# Minibinder mutations against aspartate kinase

The target is aspartate kinase from Thermoplasmatales, possibly a single domain of it.

Target sequence: MTKISDAVKVIVENNLVYSLSISSGMCNYTKLAQAIKSKVETMTGKDVKVNTIVKVLAGMKENAKSYDQSLDIFKKSSMTIEYKYNKVYCNNIREIPENSILVMKESNYYTCIANVNDEKSDFALIKILLPKESAFTPGLTLLITDYLMTYDIKFTNIYRLDTEIWIMIDNTNAGKALYHLSSLFYS

Starting binder sequence: MKLTLLEKMLFVYLKYVVRKKLPKGSEERKKYIKAIDDPLFQKIFLKELAKKFQKGEYYVSEEESEKKLMKLIREVYKEYKRQGGN

Predicted complex (target, then binder):
Amino acid sequence: MTKISDAVKVIVENNLVYSLSISSGMCNYTKLAQAIKSKVETMTGKDVKVNTIVKVLAGMKENAKSYDQSLDIFKKSSMTIEYKYNKVYCNNIREIPENSILVMKESNYYTCIANVNDEKSDFALIKILLPKESAFTPGLTLLITDYLMTYDIKFTNIYRLDTEIWIMIDNTNAGKALYHLSSLFYS
Amino acid sequence: MKLTLLEKMLFVYLKYVVRKKLPKGSEERKKYIKAIDDPLFQKIFLKELAKKFQKGEYYVSEEESEKKLMKLIREVYKEYKRQGGN
Repeated sequence: MTKISDAVKVIVENNLVYSLSISSGMCNYTKLAQAIKSKVETMTGKDVKVNTIVKVLAGMKENAKSYDQSLDIFKKSSMTIEYKYNKVYCNNIREIPENSILVMKESNYYTCIANVNDEKSDFALIKILLPKESAFTPGLTLLITDYLMTYDIKFTNIYRLDTEIWIMIDNTNAGKALYHLSSLFYS
Repeated sequence: MKLTLLEKMLFVYLKYVVRKKLPKGSEERKKYIKAIDDPLFQKIFLKELAKKFQKGEYYVSEEESEKKLMKLIREVYKEYKRQGGN
């Protein structure tokens, strides 16, 4: 069951117009709260008062400046793209590919990302190397997710490591993603 | 003029809206795409959008929001041209 504040945050942060409204300082909190009330109730399974949502939205204004700080971090980052990766699901440790660069133990299986030099691959890996001082800065992957969604650029997974962000993406979308992220970070 | 991250994302999104609503190759589409990249257009658009936010006008469905954004692009374009925009 999702907390009310978490549901509101998700709805706003996944909507550019709502996020802009709050960051502009000109948000009509009551009208925005009224507009998202039904979705918040669906996500939480609770009846939620408009004023409760307004309080959450007003608190989010204090966090809006983090996007500008995130952009400053990305301007200092470097970005590369590597082709010939596959995502492989394994039931046990013995099946993990030797060339795996990431292995995640999930509830019932391992998810592996492996380089496959001599095999057909449908995926690329975009790697963003962040400044070391940003190792624990929150919200960086959300910014990338929101930006790519604006262009309808789908990716398979995004992984936050301490000083790196890895985007697993189909080859057909990789070039568009690289172009738009580069334009955002470095123009 | 320095744009925030969200503002940069907005103008990228506005070009998407224009491409969705207007035919490929049309002169109207070309003029709006060009204008959206111009700092004068951006300044006027952000000012007018903030007024709309204060009135609560953009807290609607995605489809309705896109219609309102396209309308605002047309209105801002007129003011942009009046102020000497190219």

All structures and binding outcomes here are computed predictions, and none has been measured in an experiment.

## 1. T4S and K55R

The starting binder is the first reference, the design to beat. Its loop residue T4 rests against target D68, while K55 in its third helix only grazes target N28 and K31. How does a mutant with T4S and K55R fare?

Prediction: It ranks about level, and neither mutation is kept. Serine, lacking threonine's methyl group, only brushes target D68, while arginine stays as peripheral as lysine. Both mutations largely preserve the chemistry, which may explain the tie.

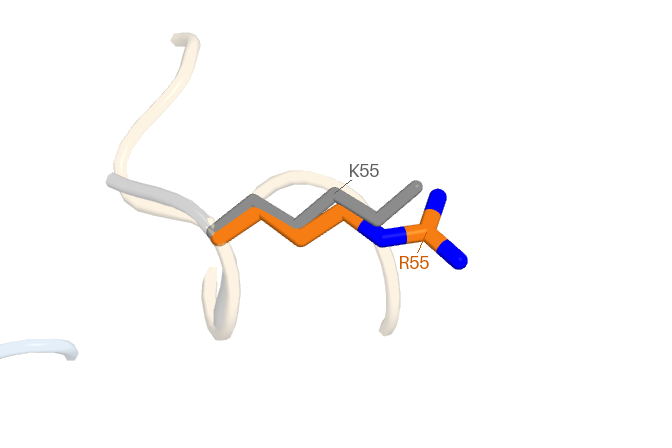
Binder K55R, with the old side chain gray and the new one orange; target residues, blue in close-ups, are too distant to appear here. Each close-up shows one of several predicted models, with close polar atoms joined by dashes; the description keeps to bonds found in a majority of the models.

## 2. F53M

F53, in binder helix 3, lies against target V17, L20, S21 and M26. What happens when F53M exchanges its ring for a flexible nonpolar chain?

Prediction: The mutant ranks lower, so F53 stays. Methionine reaches target V17, L20 and S21 but loses M26. A broad ring probably covers this mostly hydrophobic patch better than a narrow chain.

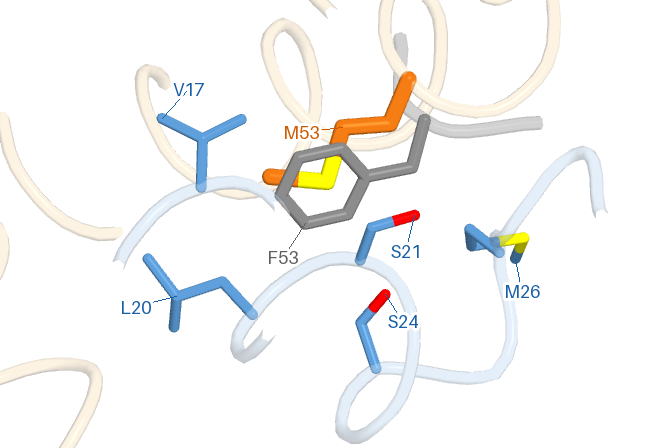
Binder F53M beside target V17, L20, S21, S24 and M26.

## 3. L10Y

In binder helix 1, L10 touches target L20. Where does L10Y place the design?

Prediction: It comes out behind, and the reference stands. Tyrosine touches target L16 and V17 as well as L20, and binder V12 gains target T150. However, binder L5 loses its backbone hydrogen bond with target D68, and binder M9 and Y13 lose target L16 and T150, respectively. The rigid ring may win its contacts by unsettling the rest of the helix.

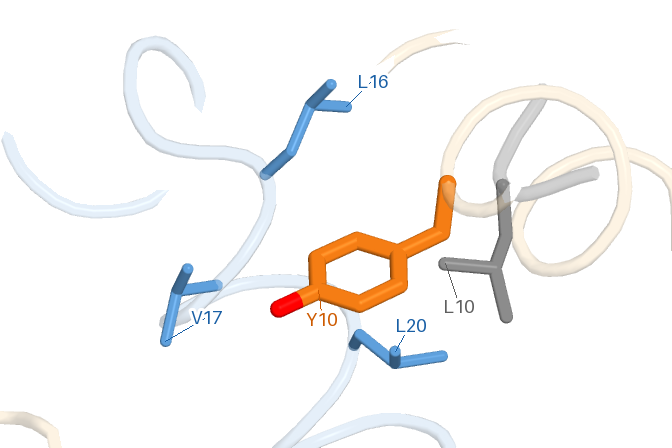
Binder L10Y with target L16, V17 and L20.

## 4. T4S

Binder loop residue T4 sits against target D68. What does T4S do alone?

Prediction: The ranking is essentially unchanged, and T4 stays. Serine again makes only a glancing contact with target D68, suggesting that threonine's closer fit contributes little.

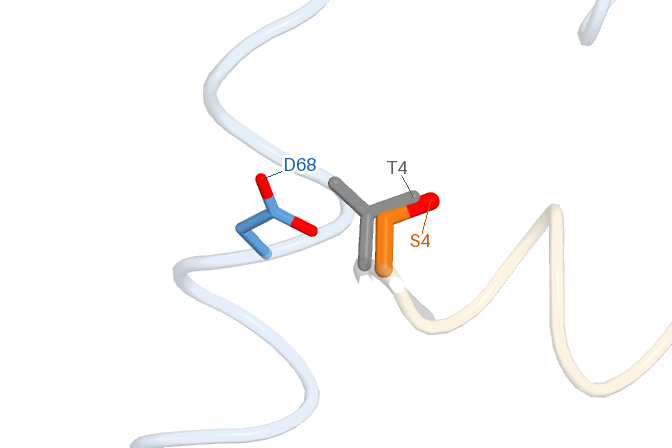
Binder T4S next to target D68.

## 5. Y13R

Y13, in binder helix 1, contacts target L16 and T150. How does Y13R, which introduces a positive charge, compare?

Prediction: This mutant ranks higher and becomes the reference. Arginine keeps target L16 but not T150. Binder M9 trades target Y147 for L142 and L143, while binder V12 trades target Y151 for D146. Arginine's own contacts do not explain the gain, which may come from this repacking along the helix.

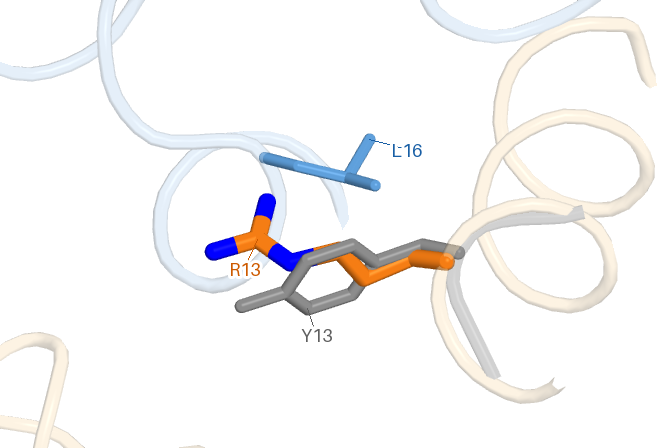
Binder Y13R near target L16, with the old binder overlaid on the new pose.

## 6. F53M with R13 present

In the reference carrying Y13R, helix 3 residue F53 still meets target V17, L20, S21 and M26. What does F53M do in this setting?

Prediction: The mutant falls far behind and is dropped. Methionine holds only target V17 and S21. The repacking of binder helix 1 also partly reverses, with M9 returning to target Y147 and V12 to target Y151. The ring may therefore help seat the binder beyond its own patch.

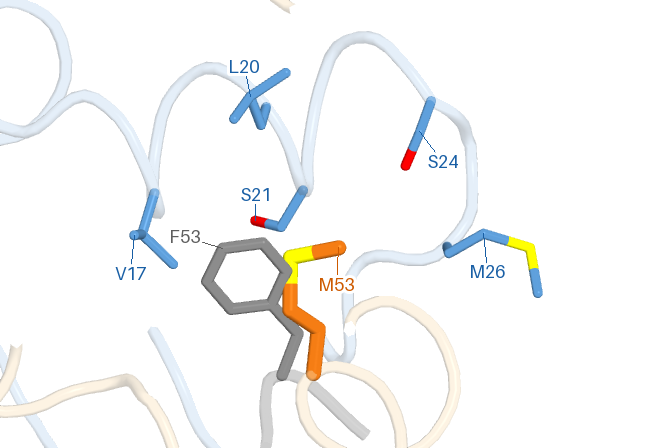
Binder F53M among target V17, L20, S21, S24 and M26.

## 7. L10R and S65Q

Binder L10 in helix 1 leans on target L20, and binder S65 in helix 4 hardly reaches target V17. What follows from combining L10R and S65Q?

Prediction: The pair comes out ahead, and both join Y13R in the reference. The binder shifts its pose. Its R10 lies along target L16, S19 and L20, hydrogen-bonds to S19 and forms a salt bridge with D146. Binder Q65 hydrogen-bonds to target N15, and binder R13 to the backbone of target E13.

Arginine plausibly suits this site because its hydrocarbon stem covers leucines while its charged tip reaches polar partners. This mutant alone cannot divide the credit between the two mutations.

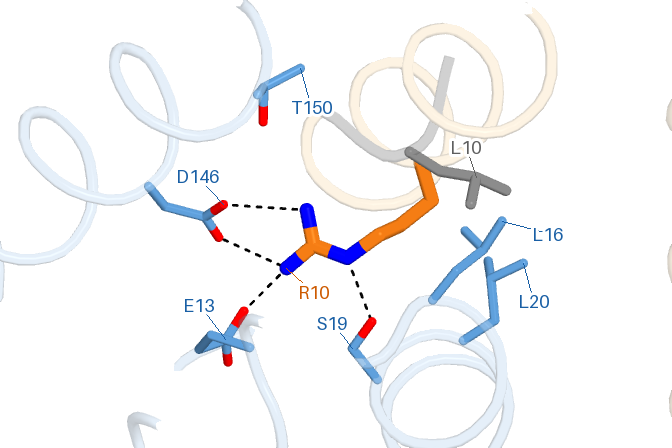
Binder L10R with target E13, L16, S19, L20, D146 and T150.

## 8. L5Y and F53I

Binder L5 in helix 1 touches target Y67, L71 and L143 and has a backbone hydrogen bond with D68. Binder F53 in helix 3 now meets target V17, Y18, S21 and C27. How do L5Y and F53I fare together?

Prediction: They rank far lower, and neither is kept. Tyrosine touches target L71, L143 and L184 but loses Y67 and the D68 bond. Isoleucine retains only target V17 and S21. Shape seems to matter as well as hydrophobicity, though either mutation could account for most of the drop.

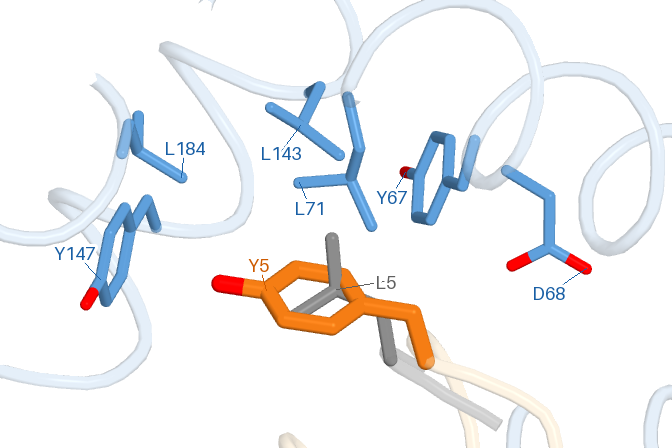
Binder L5Y amid target Y67, D68, L71, L143, Y147 and L184.

## 9. L5P and Y59F

Binder L5 sits against target Y67, L71 and L143, with its backbone bond to D68. Binder loop residue Y59 contacts target Y18, K31, L32 and A35. What is the effect of L5P with Y59F?

Prediction: The mutant ends up far behind, leaving the reference unchanged. Proline touches target D68 and L71 but loses Y67, L143 and the hydrogen bond, whereas phenylalanine keeps tyrosine's packing partners. Proline, compact and restrictive to the backbone, is the likelier cause, but neither mutation is tested alone.

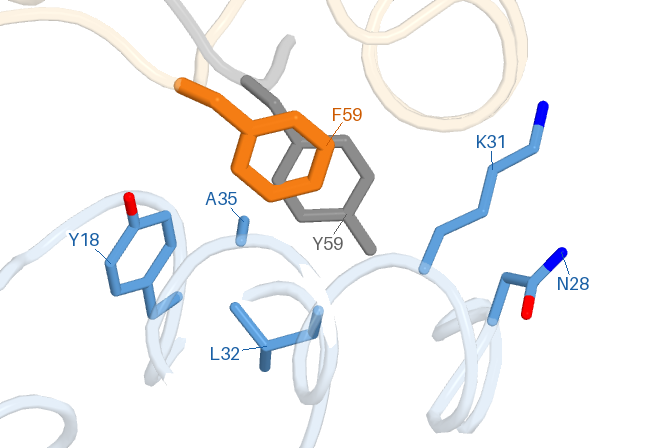
Binder Y59F beside target Y18, N28, K31, L32 and A35.

## 10. Y59K

From its loop, binder Y59 spans target Y18, K31, L32 and A35. Where does Y59K rank?

Prediction: It ranks lower, so Y59 remains. Lysine keeps only target A35, and new contacts elsewhere, including binder Y16 against target Y151, do not compensate. A slender chain probably cannot replace the ring's surface, and its positive charge may be unwelcome near target K31.

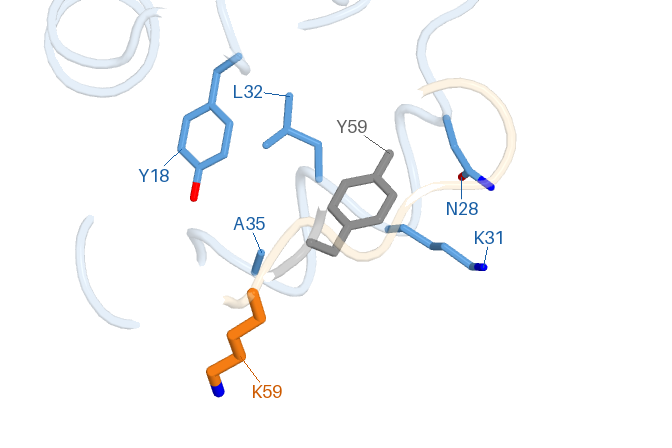
Binder Y59K with target Y18, N28, K31, L32 and A35.

## 11. Y58R

The neighboring binder loop residue, Y58, rests on target V17. How does the design respond to Y58R?

Prediction: The mutant comes out behind and is set aside. Arginine finds no lasting target contact, and binder R13 loses both its packing with target L16 and a salt bridge it makes to D146 in the reference. The nonpolar valine likely offers a charged side chain little reason to leave the solvent.

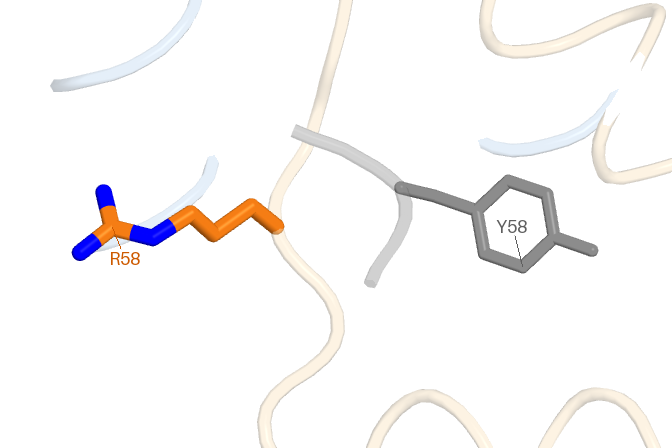
Binder Y58R, with the old binder overlaid on the new pose and no target residue near enough to show.

## 12. Q65H

Q65, in binder helix 4, hydrogen-bonds to target N15. What comes of Q65H?

Prediction: The design ranks lower, and Q65 is retained. Histidine keeps the bond and adds contact with target Y18, but binder R13 loses target L16 and binder Y59 loses target A35. Accommodating the stiffer ring may cost more elsewhere than it gains locally.

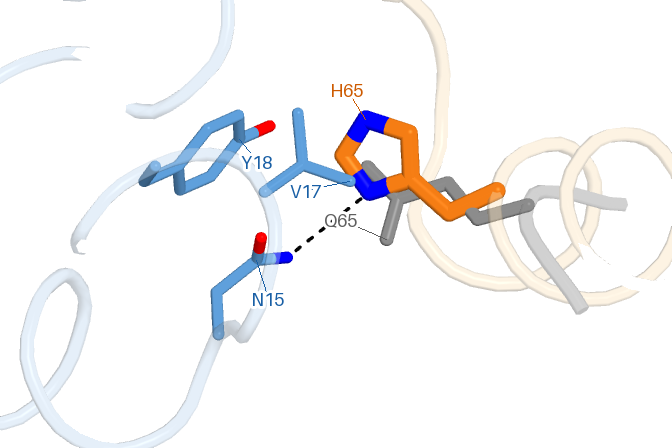
Binder Q65H near target N15, V17 and Y18.

## 13. Y58M

Binder loop residue Y58 has target V17 as its packing partner. How does Y58M compare with the reference?

Prediction: It comes out ahead, and Y58M is carried forward. Methionine keeps the contact with target V17. Elsewhere, binder E7 gains a hydrogen bond to target S24, and binder L49 and F53 both reach target M26. A flexible nonpolar chain may cover the valine while letting the rest of the interface settle.

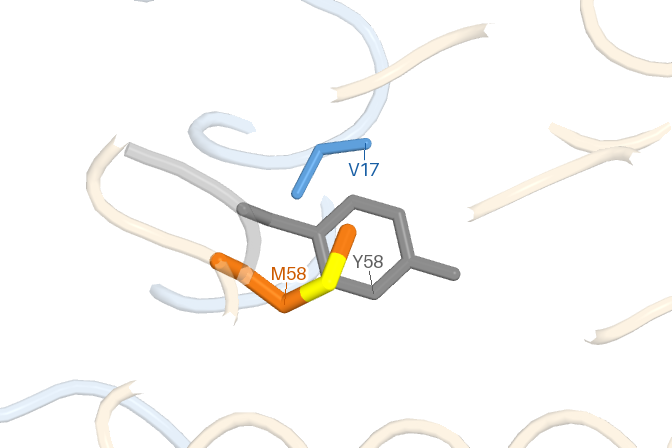
Binder Y58M against target V17.

## 14. L5R

In the new reference, helix 1 residue L5 still contacts target Y67, L71 and L143 and keeps its backbone bond with D68. What does L5R do?

Prediction: The mutant ranks far lower, so L5 stays. Arginine touches target Y67, D68 and L71, loses L143 and the hydrogen bond, and brings its charge close to target K75. Binder M9 also loses target L143 and D146. Poorer hydrophobic packing and charge repulsion probably both contribute.

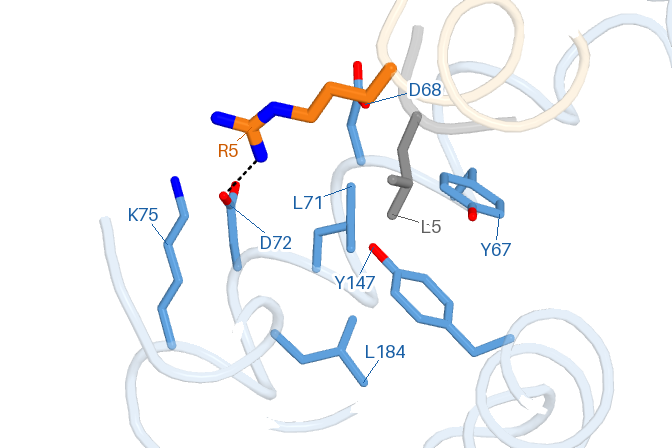
Binder L5R among target Y67, D68, L71, D72, K75, Y147 and L184.

## 15. R10M

Binder R10 in helix 1 lies along target L16, S19 and L20, with a hydrogen bond to S19 and a salt bridge to D146. How does R10M fare?

Prediction: It falls behind, and R10 is kept. Methionine still touches target L16 and L20 but makes neither polar interaction. The pose shifts, and binder E7 loses target L20 and its bond to S24. This suggests that arginine's charged tip matters in addition to its stem.

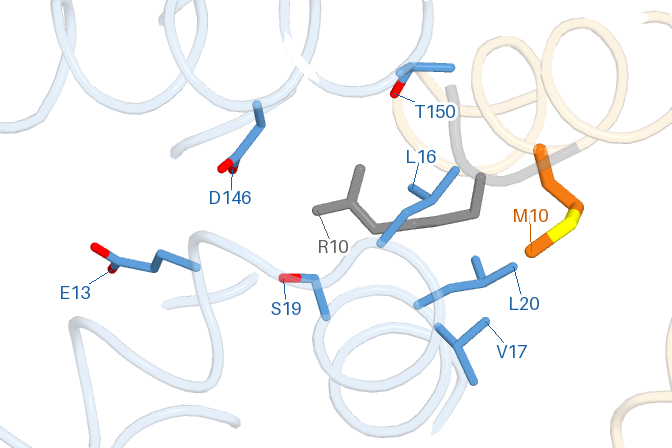
Binder R10M with target E13, L16, V17, S19, L20, D146 and T150.

## 16. L69I

L69, in binder helix 4, touches target V17. What happens with L69I?

Prediction: The two designs rank about the same, and the reference stands. Isoleucine keeps target V17, so the site appears to tolerate either branching pattern. Binder L49 also reaches that valine and binder E62 forms a salt bridge with target K39, without evident benefit.

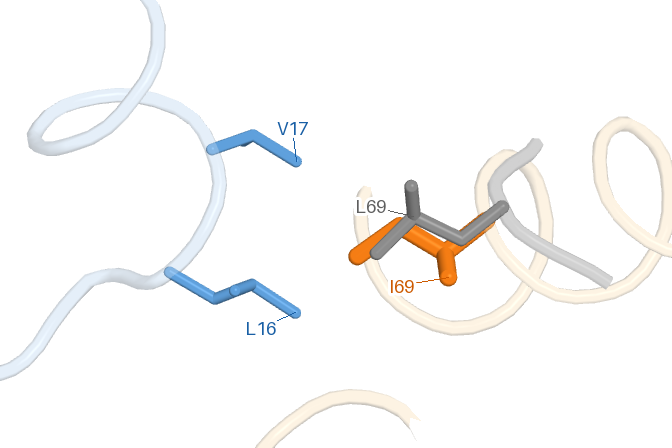
Binder L69I beside target L16 and V17.

## What this target wants from a binder

The best design overall carries L10R, Y13R, Y58M and S65Q. It ranks far higher than the start, and its interface is predicted with confidence.

Final binder sequence: MKLTLLEKMRFVRLKYVVRKKLPKGSEERKKYIKAIDDPLFQKIFLKELAKKFQKGEMYVSEEEQEKKLMKLIREVYKEYKRQGGN

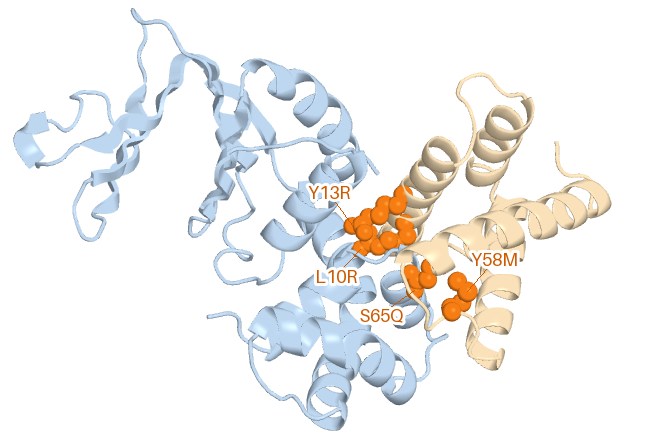
The whole final complex, with the target pale blue, the binder pale orange and the side chains that differ from the start as orange spheres.

On binder helix 1, the predictions favor leucine at position 5, against target Y67, L71 and L143. They also favor arginines at 10 and 13, which in the final model both cover target L16 and pair with D146.

Elsewhere on the binder, they favor phenylalanine at 53, across the target patch around V17, S21 and M26, and an aromatic ring at 59, against target K31, L32 and A35. Methionine is preferred at 58, beside target V17, and glutamine ranks above histidine at 65, by target N15. Conservative mutations at binder positions 4, 55 and 69 make little difference.

For stronger predicted binding, avoid positive charges at binder positions 5, 58 and 59, loss of the ring at 53, and tyrosine or methionine at 10. Judge each mutation across the whole interface, since extra contacts at one position can come with losses at others.